# Mutating an antibody against the sorting nexin-8 PX domain

The antibody Fv in this series covered a patch of β-strands on the PX domain of human sorting nexin-8, along with neighbouring loops and the end of a helix. That surface mixes charged side chains with serines and a few aromatic rings.

Target sequence: ARDTVQVELIPEKKGLFLKHVEYEVSSQRFKSSVYRRYNDFVVFQEMLLHKFPYRMVPALPPKRMLGADREFIEARRRALKRFVNLVARHPLFSEDVVLKLFLSFSGSD

Starting antibody: VH: QVQLVQSGAEVKKPGSSVKVSCKASGYTFTNYDISWVRQAPGQGLEWIGGIRPLYGTTNYNAKFQGRVTITVDKSTTTAYMELSSLRSEDTAVYFCARGNPPYHPFLMGVWGQGTTVTVSS VL: DIQMTQSPSSLSASVGDRVTITCKASQSINFLLAWYQQKPGKAPKFLIYAADERASGVPDRFSGSGSGTDFTLTISSLQPEDFATYFCQQSKGARATFGQGTKLEIK

Predicted complex (target, then binder):
């Protein structure tokens, strides 16, 4: 089934570091909205790479080591949105339970 | 059962502060947001702000920014809302409410019983 | 901030009527819209989430629809226990905003 996944920046508090930036990730297909950080996308991609070693898993935007500005954060948001939609529209990955959990499960671990 | 139990009614003078507590039980505290909502007599619902207990991340309604502080104590699974510089128009019932993942951030599926705060001179 | 405007502010209807309450957002909130029912002296009750999904235990006469900026709550056959004030609520971007409420009186 076709999905449209939105990735929206959660407004940051003054003085927050890049590692604390959070995104609201919402799936129309699963009728869900969850909070995710960049590292959550990394873990998700790694799970797909392990499960599908002979398939082309979409790339993530780069991880910056130092500081962040508004332009970098917005560019990352757009790239994460592209990434998750490519996964969600893929004929194989879209039916995998790992995607459903990433888009709909908010429990710790 | 999931339960939010709030502290008792408060009567306050203008210019003072009030701190309302919300004790959560029956679920994993860090998995759910807590919001604070107030309702003045005969009026609608007004979101004050919320907190994600896992990280302590807060978001406030701009109307209350600078006067409200929302905190949690993970060890007692209690959320707090402190409102300072009280005015008569802050007279309201104050509710805490728990989010309802995985469906929607700040979706208010479970509500406390409410705490009446009366501000009078 | 996202403003939520409900209409009507109040209405009267008879048992058995079909009732529609609308909620309009000042900017798109996709499907991130909830409805609550509140009876006098009580905390609000969670009714609809994700614009059109009923919460557990909510009778199927309650339905929601809409996306983007325009949303409706419909009660297909009004019952005496449906007398209440209804609120819509958006939560996009980890912020919540309520509509001003619609008081439904049974006549």
């Amino acid at each position: 089934a076709r999905d449209t996944v939105q990735v929206e920046l959660i407004p940051e508090k003054k003085g927050l570091f890049l590692k604390h930036v959070e995104y609201e990730v919402s799936s129309q297909r699963f009728k869900s909205s969850v909070y995710r950080r960049y590292n959550d996308f990394v873990v998700f991609q790694e799970m797909l790479l392990h499960k599908f070693p002979y398939r082309m898993v979409p790339a993530l935007p780069p991880k910056r080591m130092l500081g962040a500005d508004r332009e970098f954060i917005e560019a990352r948001r757009r790239a994460l949105k592209r990434f998750v939609n490519l996964v969600a529209r893929h004929p194989l990955f879209s039916e995998d339970v790992v995607l459903k959990l990433f888009l709909s499960f908010s429990g710790s671990d | 059962q999931v339960q939010l139990v709030q502290s008792g009614a408060e009567v306050k003078k203008p210019g003072s502060s009030v701190k309302v507590s919300c004790k959560a039980s029956g679920y994993t505290f860090t998995n759910y947001d807590i919001s604070w909502v107030r309702q003045a007599p005969g009026q609608g619902l007004e979101w004050i702000g919320g907190i994600r207990p896992l990280y302590g991340t807060t978001n406030y309604n701009a109307k209350f920014q600078g006067r409200v502080t929302i905190t949690v104590d993970k060890s007692t699974t209690t959320a707090y809302m402190e409102l300072s510089s009280l005015r008569s128009e802050d007279t309201a019932v104050y509710f805490c409410a728990r989010g309802n993942p995985p469906y929607h951030p700040f979706l208010m599926g479970v509500w406390g019983q409410g705490t009446t705060v009366t501000v009078s001179s | 901030d996202i403003q939520m405007t409900q209409s009507p502010s109040s209405l009267s209807a008879s048992v058995g009527d079909r009732v529609t309450i609308t909620c309009k957002a000042s900017q798109s909130i996709n499907f991130l819209l909830a409805w609550y029912q509140q009876k006098p002296g009580k905390a609000p009750k969670f009714l609809i989430y994700a614009a059109d999904e009923r919460a557990s235990g909510v009778p199927d006469r309650f339905s929601g629809s809409g996306s983007g900026t325009d949303f409706t709550l419909t009660i297909s056959s009004l019952q005496p226990e449906d007398f209440a004030t209804y609120f819509c609520q958006q939560s996009k971007g980890a912020r919540a905003t309520f509509g001003q409420g619609t008081k439904l009186e049974i006549k």

Every structure and every effect on binding was computed from a model's assessment of the interface, not measured. Antibody residues carry H: (heavy) or L: (light) and are numbered sequentially along each chain; target residues have no prefix. Each mutant was built on and compared with the baseline, the best design so far.

## 1. H:Pro102→Phe

In CDR-H3, H:Pro102 made a backbone hydrogen bond with Ser33 and rested against Ser104. With phenylalanine there, the baseline was predicted to be matched as a binder. The antibody adopted a different pose, setting the ring among Val43, Phe44, Met47, Leu101 and Phe102, a hydrophobic setting that brought no net gain. The baseline stayed.

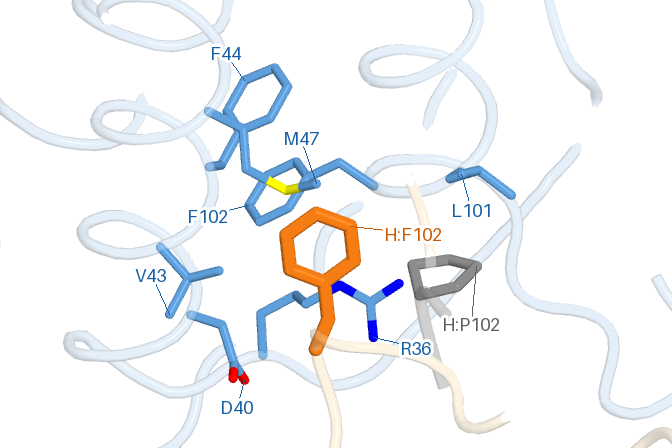
H:Pro102→Phe near Val43, Phe44 and Met47, with the old binder overlaid on the new pose (old side chain gray, new orange, target blue). Each close-up shows one of several predicted models, with close polar atoms joined by dashes; a bond that most other predictions lack is treated as absent in the text.

## 2. H:Pro102→Leu/L:Lys92→Arg

The proline lay by Ser33 and Ser104, and L:Lys92 of CDR-L3 against Glu8. Relative to the baseline, the pair lowered predicted affinity. No reliable pose emerged to explain why.

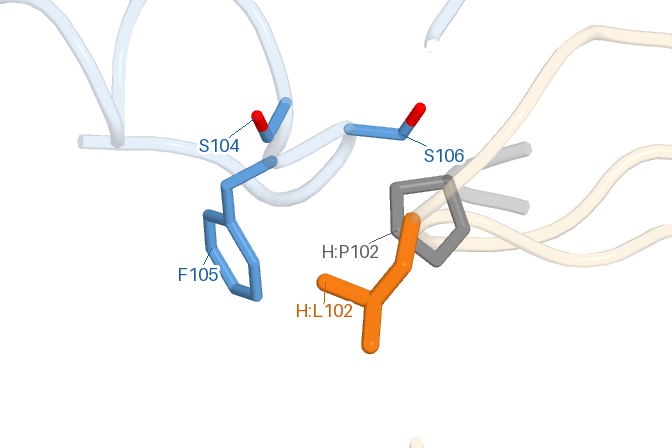
H:Pro102→Leu beside Ser104, Phe105 and Ser106.

## 3. H:Asn59→Leu

H:Asn59 in CDR-H2 only grazed Lys13. With leucine, the antibody was expected to bind much as before. The new side chain met Ile10, while H:Asn31 lost its hydrogen bond to Ser108, so gains and losses may have cancelled. The mutation was dropped.

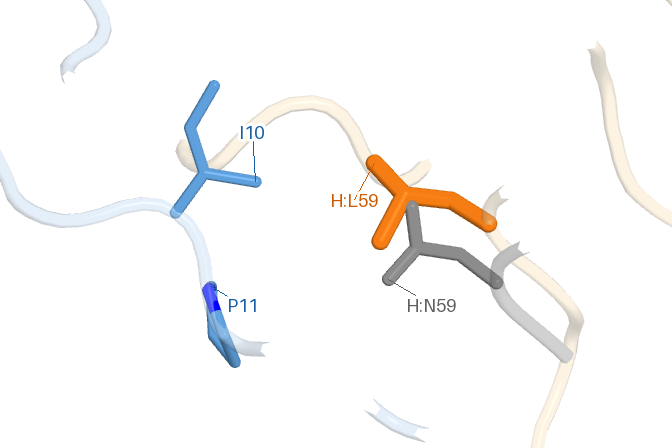
H:Asn59→Leu beside Ile10 and Pro11.

## 4. H:Asn31→Ser/H:Pro102→Phe/H:Tyr103→Thr

H:Asn31 in CDR-H1 hydrogen-bonded to the Ser108 backbone, and both CDR-H3 residues paired their backbones with Ser33. The baseline remained the better predicted binder. The mutant could not be placed with confidence, and no single mutation could be blamed.

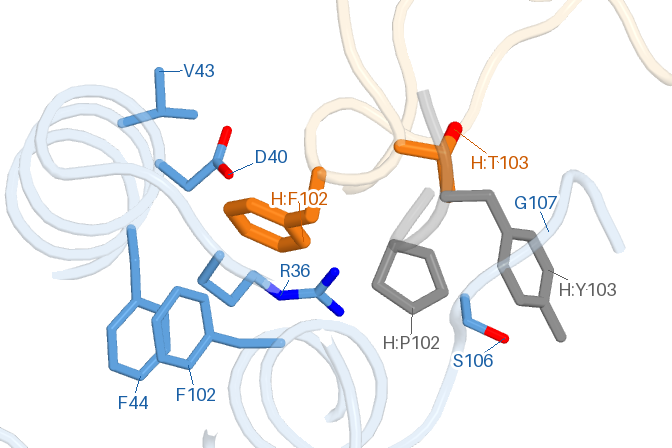
H:Pro102→Phe/H:Tyr103→Thr near Arg36, Phe44 and Phe102, with the old binder overlaid on the new pose.

## 5. L:Glu53→Ser

L:Glu53 in CDR-L2 leaned on Lys31. Serine kept predicted affinity around baseline and was not retained. It hydrogen-bonded to the same lysine, suggesting that a small polar group could stand in for the acid.

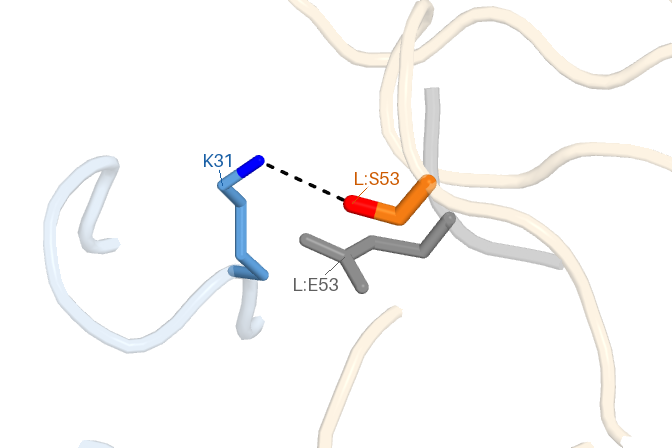
L:Glu53→Ser beside Lys31.

## 6. H:His104→Ser

H:His104 in CDR-H3 had only marginal contact with Ser33. With serine, the antibody was expected to bind less avidly. The pose became uncertain. So faint a contact hardly explains the loss, though the histidine may have helped shape the loop.

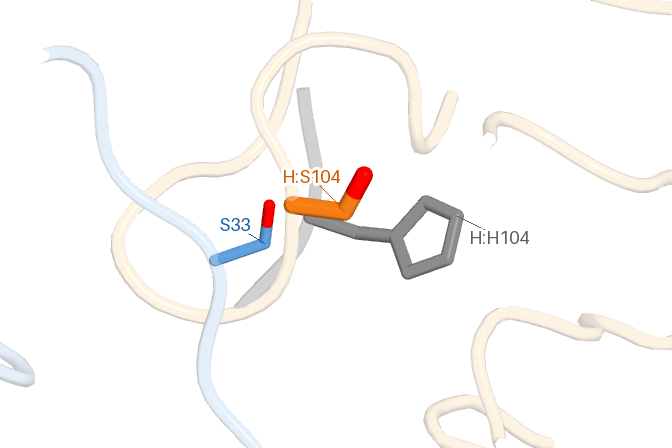
H:His104→Ser beside Ser33.

## 7. H:Asn31→Ser/L:Phe31→Trp

H:Asn31 bonded to Ser108, while L:Phe31 in CDR-L1 lay across Ser26, Ser27, Gln28 and Lys31. The baseline was predicted to outperform this mutant. No dependable pose was found; a lost hydrogen bond or an oversized ring could each have contributed.

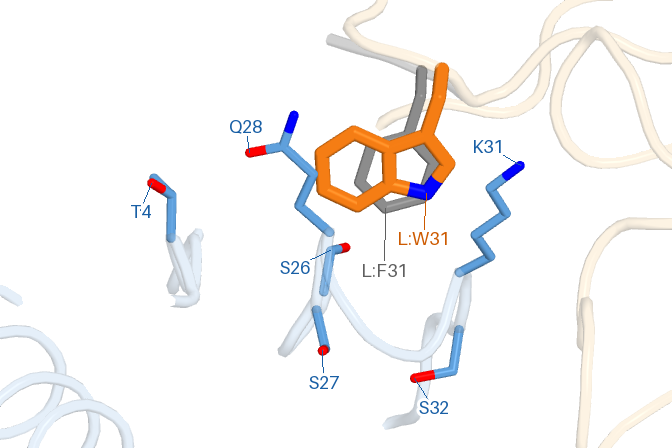
L:Phe31→Trp near Ser26, Ser27, Gln28 and Lys31.

## 8. H:Tyr103→His

H:Tyr103 held Ser33 backbone to backbone. Histidine left computed affinity about level, so tyrosine stayed. That bond survived, and new ones reached the backbones of Phe30 and Lys31. These may have added little because polar groups must give up water to pair.

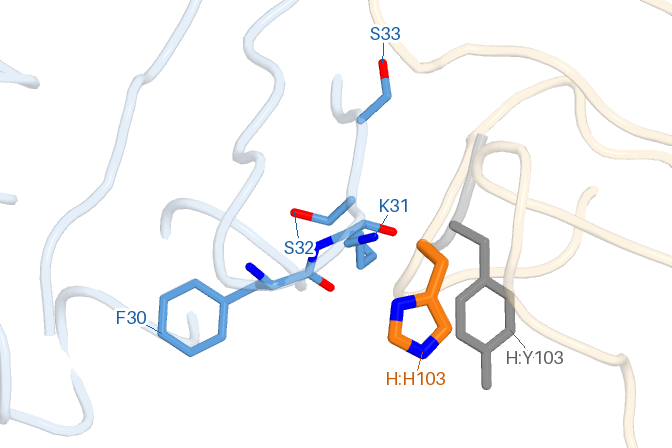
H:Tyr103→His beside Phe30, Lys31, Ser32 and Ser33.

## 9. H:Pro102→Tyr

H:Pro102 touched Ser33 and Ser104. With tyrosine, the antibody was predicted to bind more avidly, and this became the baseline. The ring settled against Phe105, and neighbouring H:Pro101 gained a backbone hydrogen bond with Ser106. Aromatic packing probably helped, but phenylalanine had given no gain here, so the hydroxyl may have favored this pose over the more hydrophobic alternative.

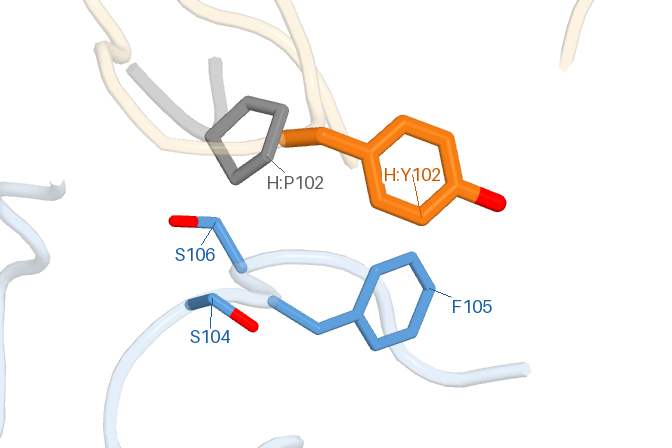
H:Pro102→Tyr beside Ser104, Phe105 and Ser106.

## 10. H:Tyr103→Thr/H:His104→Asn/L:Asn30→Lys

H:Tyr103 bonded to Ser33, H:His104 brushed it, and L:Asn30 in CDR-L1 skimmed Gln6 and Glu8. The baseline was by far the better predicted binder. The mutant had no trustworthy pose. Threonine at H:103 also appeared in mutant 4, making it a suspect, though it was never tested alone.

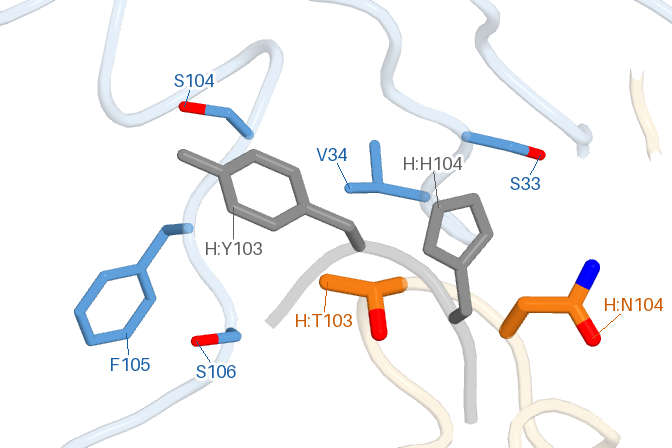
H:Tyr103→Thr/H:His104→Asn near Ser33, Val34 and Phe105, with the old binder overlaid on the new pose.

## 11. H:Leu54→Tyr/H:Thr58→Glu/H:His104→Asn

In CDR-H2, H:Leu54 had no consistent partner and H:Thr58 hydrogen-bonded to Lys13; H:His104 grazed Ser33. Together the mutations raised predicted affinity, and all were carried forward. H:Tyr54 reached Ser108, H:Glu58 formed a salt bridge with Lys13, and H:Asn104 stayed peripheral. Added packing and charge pairing plausibly helped, but their shares could not be separated.

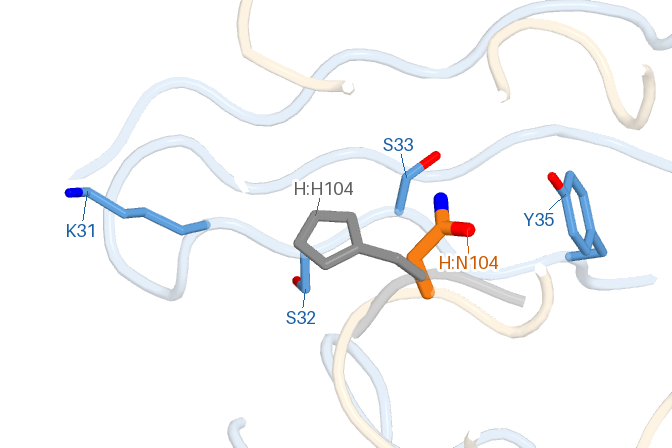
H:His104→Asn near Lys31, Ser32, Ser33 and Tyr35.

## 12. H:Asn31→Thr/L:Phe31→Gln/L:Lys92→His

H:Asn31 now engaged Gly107 and Ser108, L:Phe31 covered Ser27, Gln28, Lys31 and Ser32, and L:Lys92 formed a salt bridge with Glu8. With all three replaced, the antibody was expected to bind far less avidly. No convincing pose remained, perhaps because three separate footholds were disturbed at once.

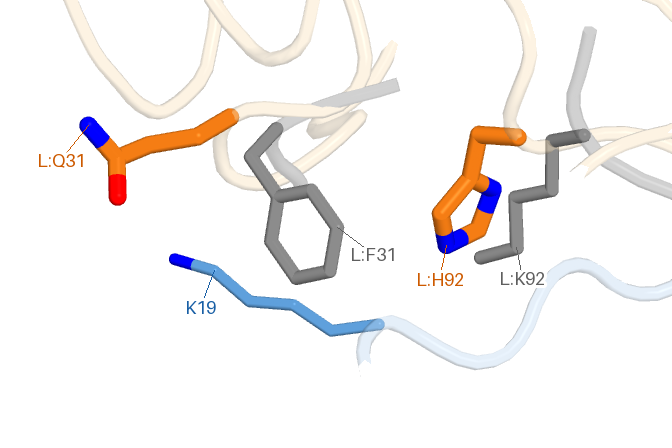
L:Phe31→Gln/L:Lys92→His near Lys19, with the old binder overlaid on the new pose.

## 13. H:Pro101→Asn/L:Ala94→Met

H:Pro101 touched Phe105 and bonded to the Ser106 backbone; L:Ala94 in CDR-L3 contacted Ile10 and Tyr35. This mutant was predicted to outperform the baseline and replaced it. H:Asn101 kept the proline's contacts, while L:Met94 spread across Ile10, Ser33, Val34 and Tyr35, although the L:Lys92 salt bridge was lost. Fuller coverage of the strands by a flexible hydrophobic chain is a likely reason, but the gain belonged to the pair.

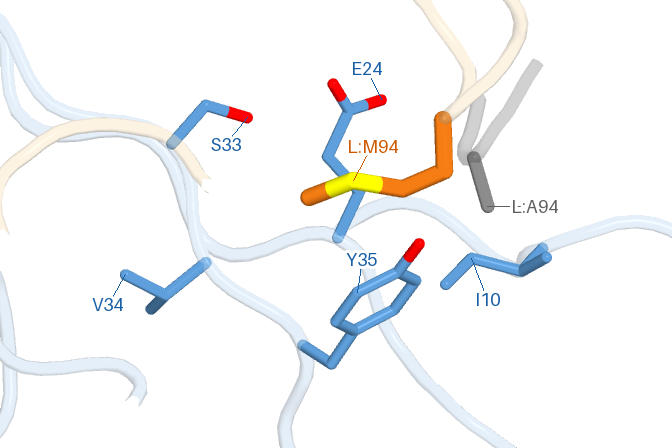
L:Ala94→Met beside Ile10, Ser33, Val34 and Tyr35.

## 14. H:Asn101→Pro/L:Ser91→Gly/L:Met94→Ala

This mutant reversed the preceding mutations, at Phe105 and on the strands, and altered L:Ser91, which scarcely reached Glu24. Predicted affinity fell far below baseline. H:Pro101 preserved the contacts at its position, but L:Ala94 touched only Tyr35. Lost packing probably mattered, and glycine may also have loosened CDR-L3.

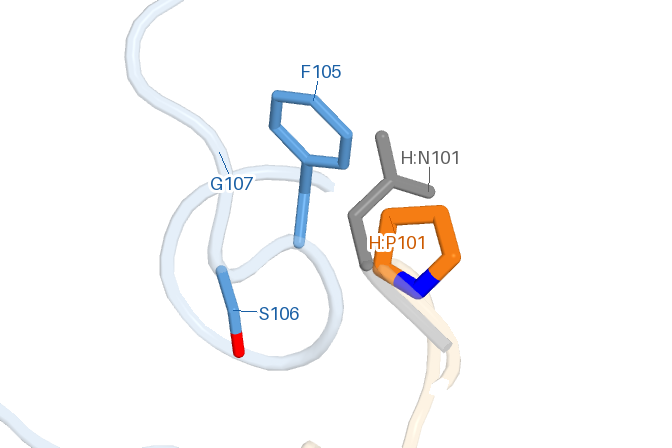
H:Asn101→Pro beside Phe105, Ser106 and Gly107.

## 15. H:Asn101→Trp/H:Pro105→Trp/L:Phe31→Trp

H:Asn101 adjoined Phe105 and Ser106, H:Pro105 sat on Tyr35, and L:Phe31 covered the patch around Gln28. With three tryptophans, the antibody was expected to bind much less avidly. Its placement was unresolved, possibly because these close contacts left no room for such large rings.

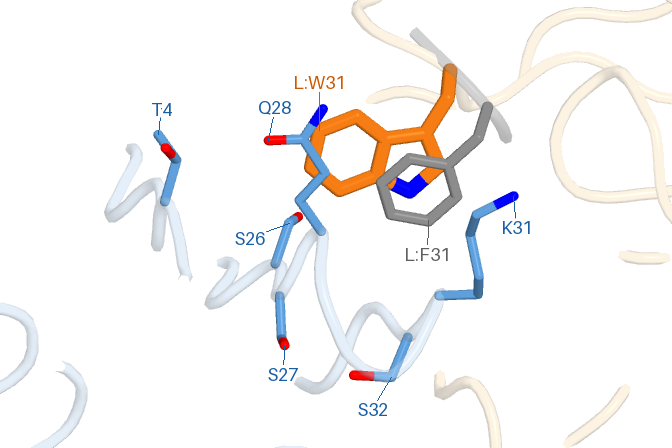
L:Phe31→Trp near Ser27, Gln28, Lys31 and Ser32.

## 16. H:Arg52→Phe/L:Lys92→His

H:Arg52 in CDR-H2 formed a salt bridge with Glu22 and lay against Tyr35; L:Lys92 by now only skirted Glu8 and Glu24. The baseline was predicted to be much the better binder. Phenylalanine kept the Tyr35 contact but could not pair with Glu22, and H:Asn101 lost its hold on Phe105 and Ser106. A hydrogen bond from L:His92 to Glu8 apparently could not compensate.

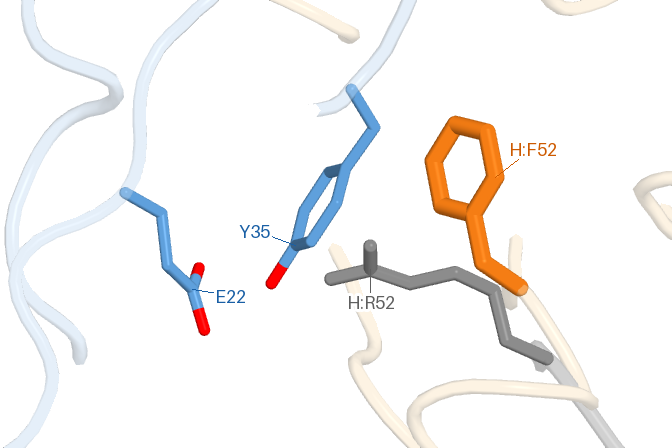
H:Arg52→Phe beside Glu22 and Tyr35.

## 17. H:Asn104→Arg

H:Asn104 made only glancing contact with Ser33. Arginine sharply lowered predicted affinity. It bonded to the backbones of Phe30 and Lys31, but hydrogen bonds from H:Asn31 to Ser108 and from H:Glu58 to Lys13 disappeared. Fitting a long, positive side chain beside Lys31 may have shifted the wider interface.

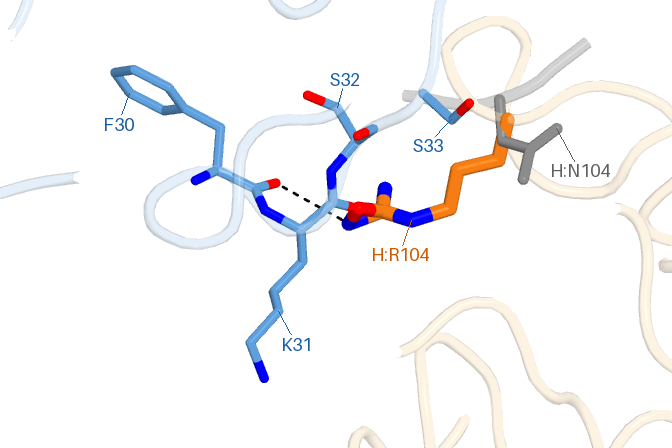
H:Asn104→Arg beside Phe30, Lys31, Ser32 and Ser33.

## The resulting antibody

Mutant 13 was the best overall, carrying H:Leu54→Tyr/H:Thr58→Glu/H:Pro101→Asn/H:Pro102→Tyr/H:His104→Asn/L:Ala94→Met. It was predicted to bind far better than the start, with moderate confidence in the modelled interface.

Final antibody: VH: QVQLVQSGAEVKKPGSSVKVSCKASGYTFTNYDISWVRQAPGQGLEWIGGIRPYYGTENYNAKFQGRVTITVDKSTTTAYMELSSLRSEDTAVYFCARGNNYYNPFLMGVWGQGTTVTVSS VL: DIQMTQSPSSLSASVGDRVTITCKASQSINFLLAWYQQKPGKAPKFLIYAADERASGVPDRFSGSGSGTDFTLTISSLQPEDFATYFCQQSKGMRATFGQGTKLEIK

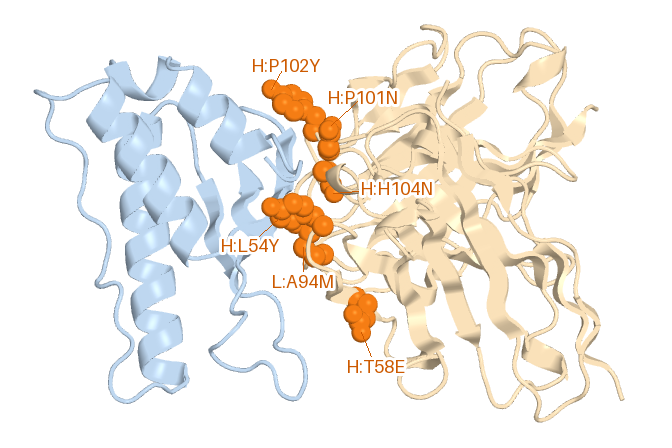
The final complex, with the target pale blue, the antibody pale orange and side chains that differ from the start as orange spheres.

## What this target wants from a binder

At the centre, the predictions favor a CDR-H3 that bonds backbone to backbone, through H:101 with Ser106 and through H:103 with Ser33 and Ser104. They also favor tyrosine at H:102 against Phe105, the only gain traced to a single mutation. On the strands, the preferred design covered Ile10 and Tyr35 with a long hydrophobic side chain at L:94 and kept a compact proline at H:105.

Around that core, the predictions favor complementary charges: H:Arg52 for Glu22, L:Asp52 and L:Glu53 for Lys31 (serine also served at L:53), and H:Glu58 near Lys13. H:Asn31 and H:Tyr54 held Ser108, and L:Phe31 covered the patch around Gln28.

They disfavor serine or arginine at H:104. On the weaker evidence of combined mutations, they also disfavor threonine at H:103, added tryptophans, and replacing H:Asn31, H:Arg52 or L:Phe31. Extra local hydrogen bonds were a poor guide to predicted affinity, especially when contacts elsewhere were lost.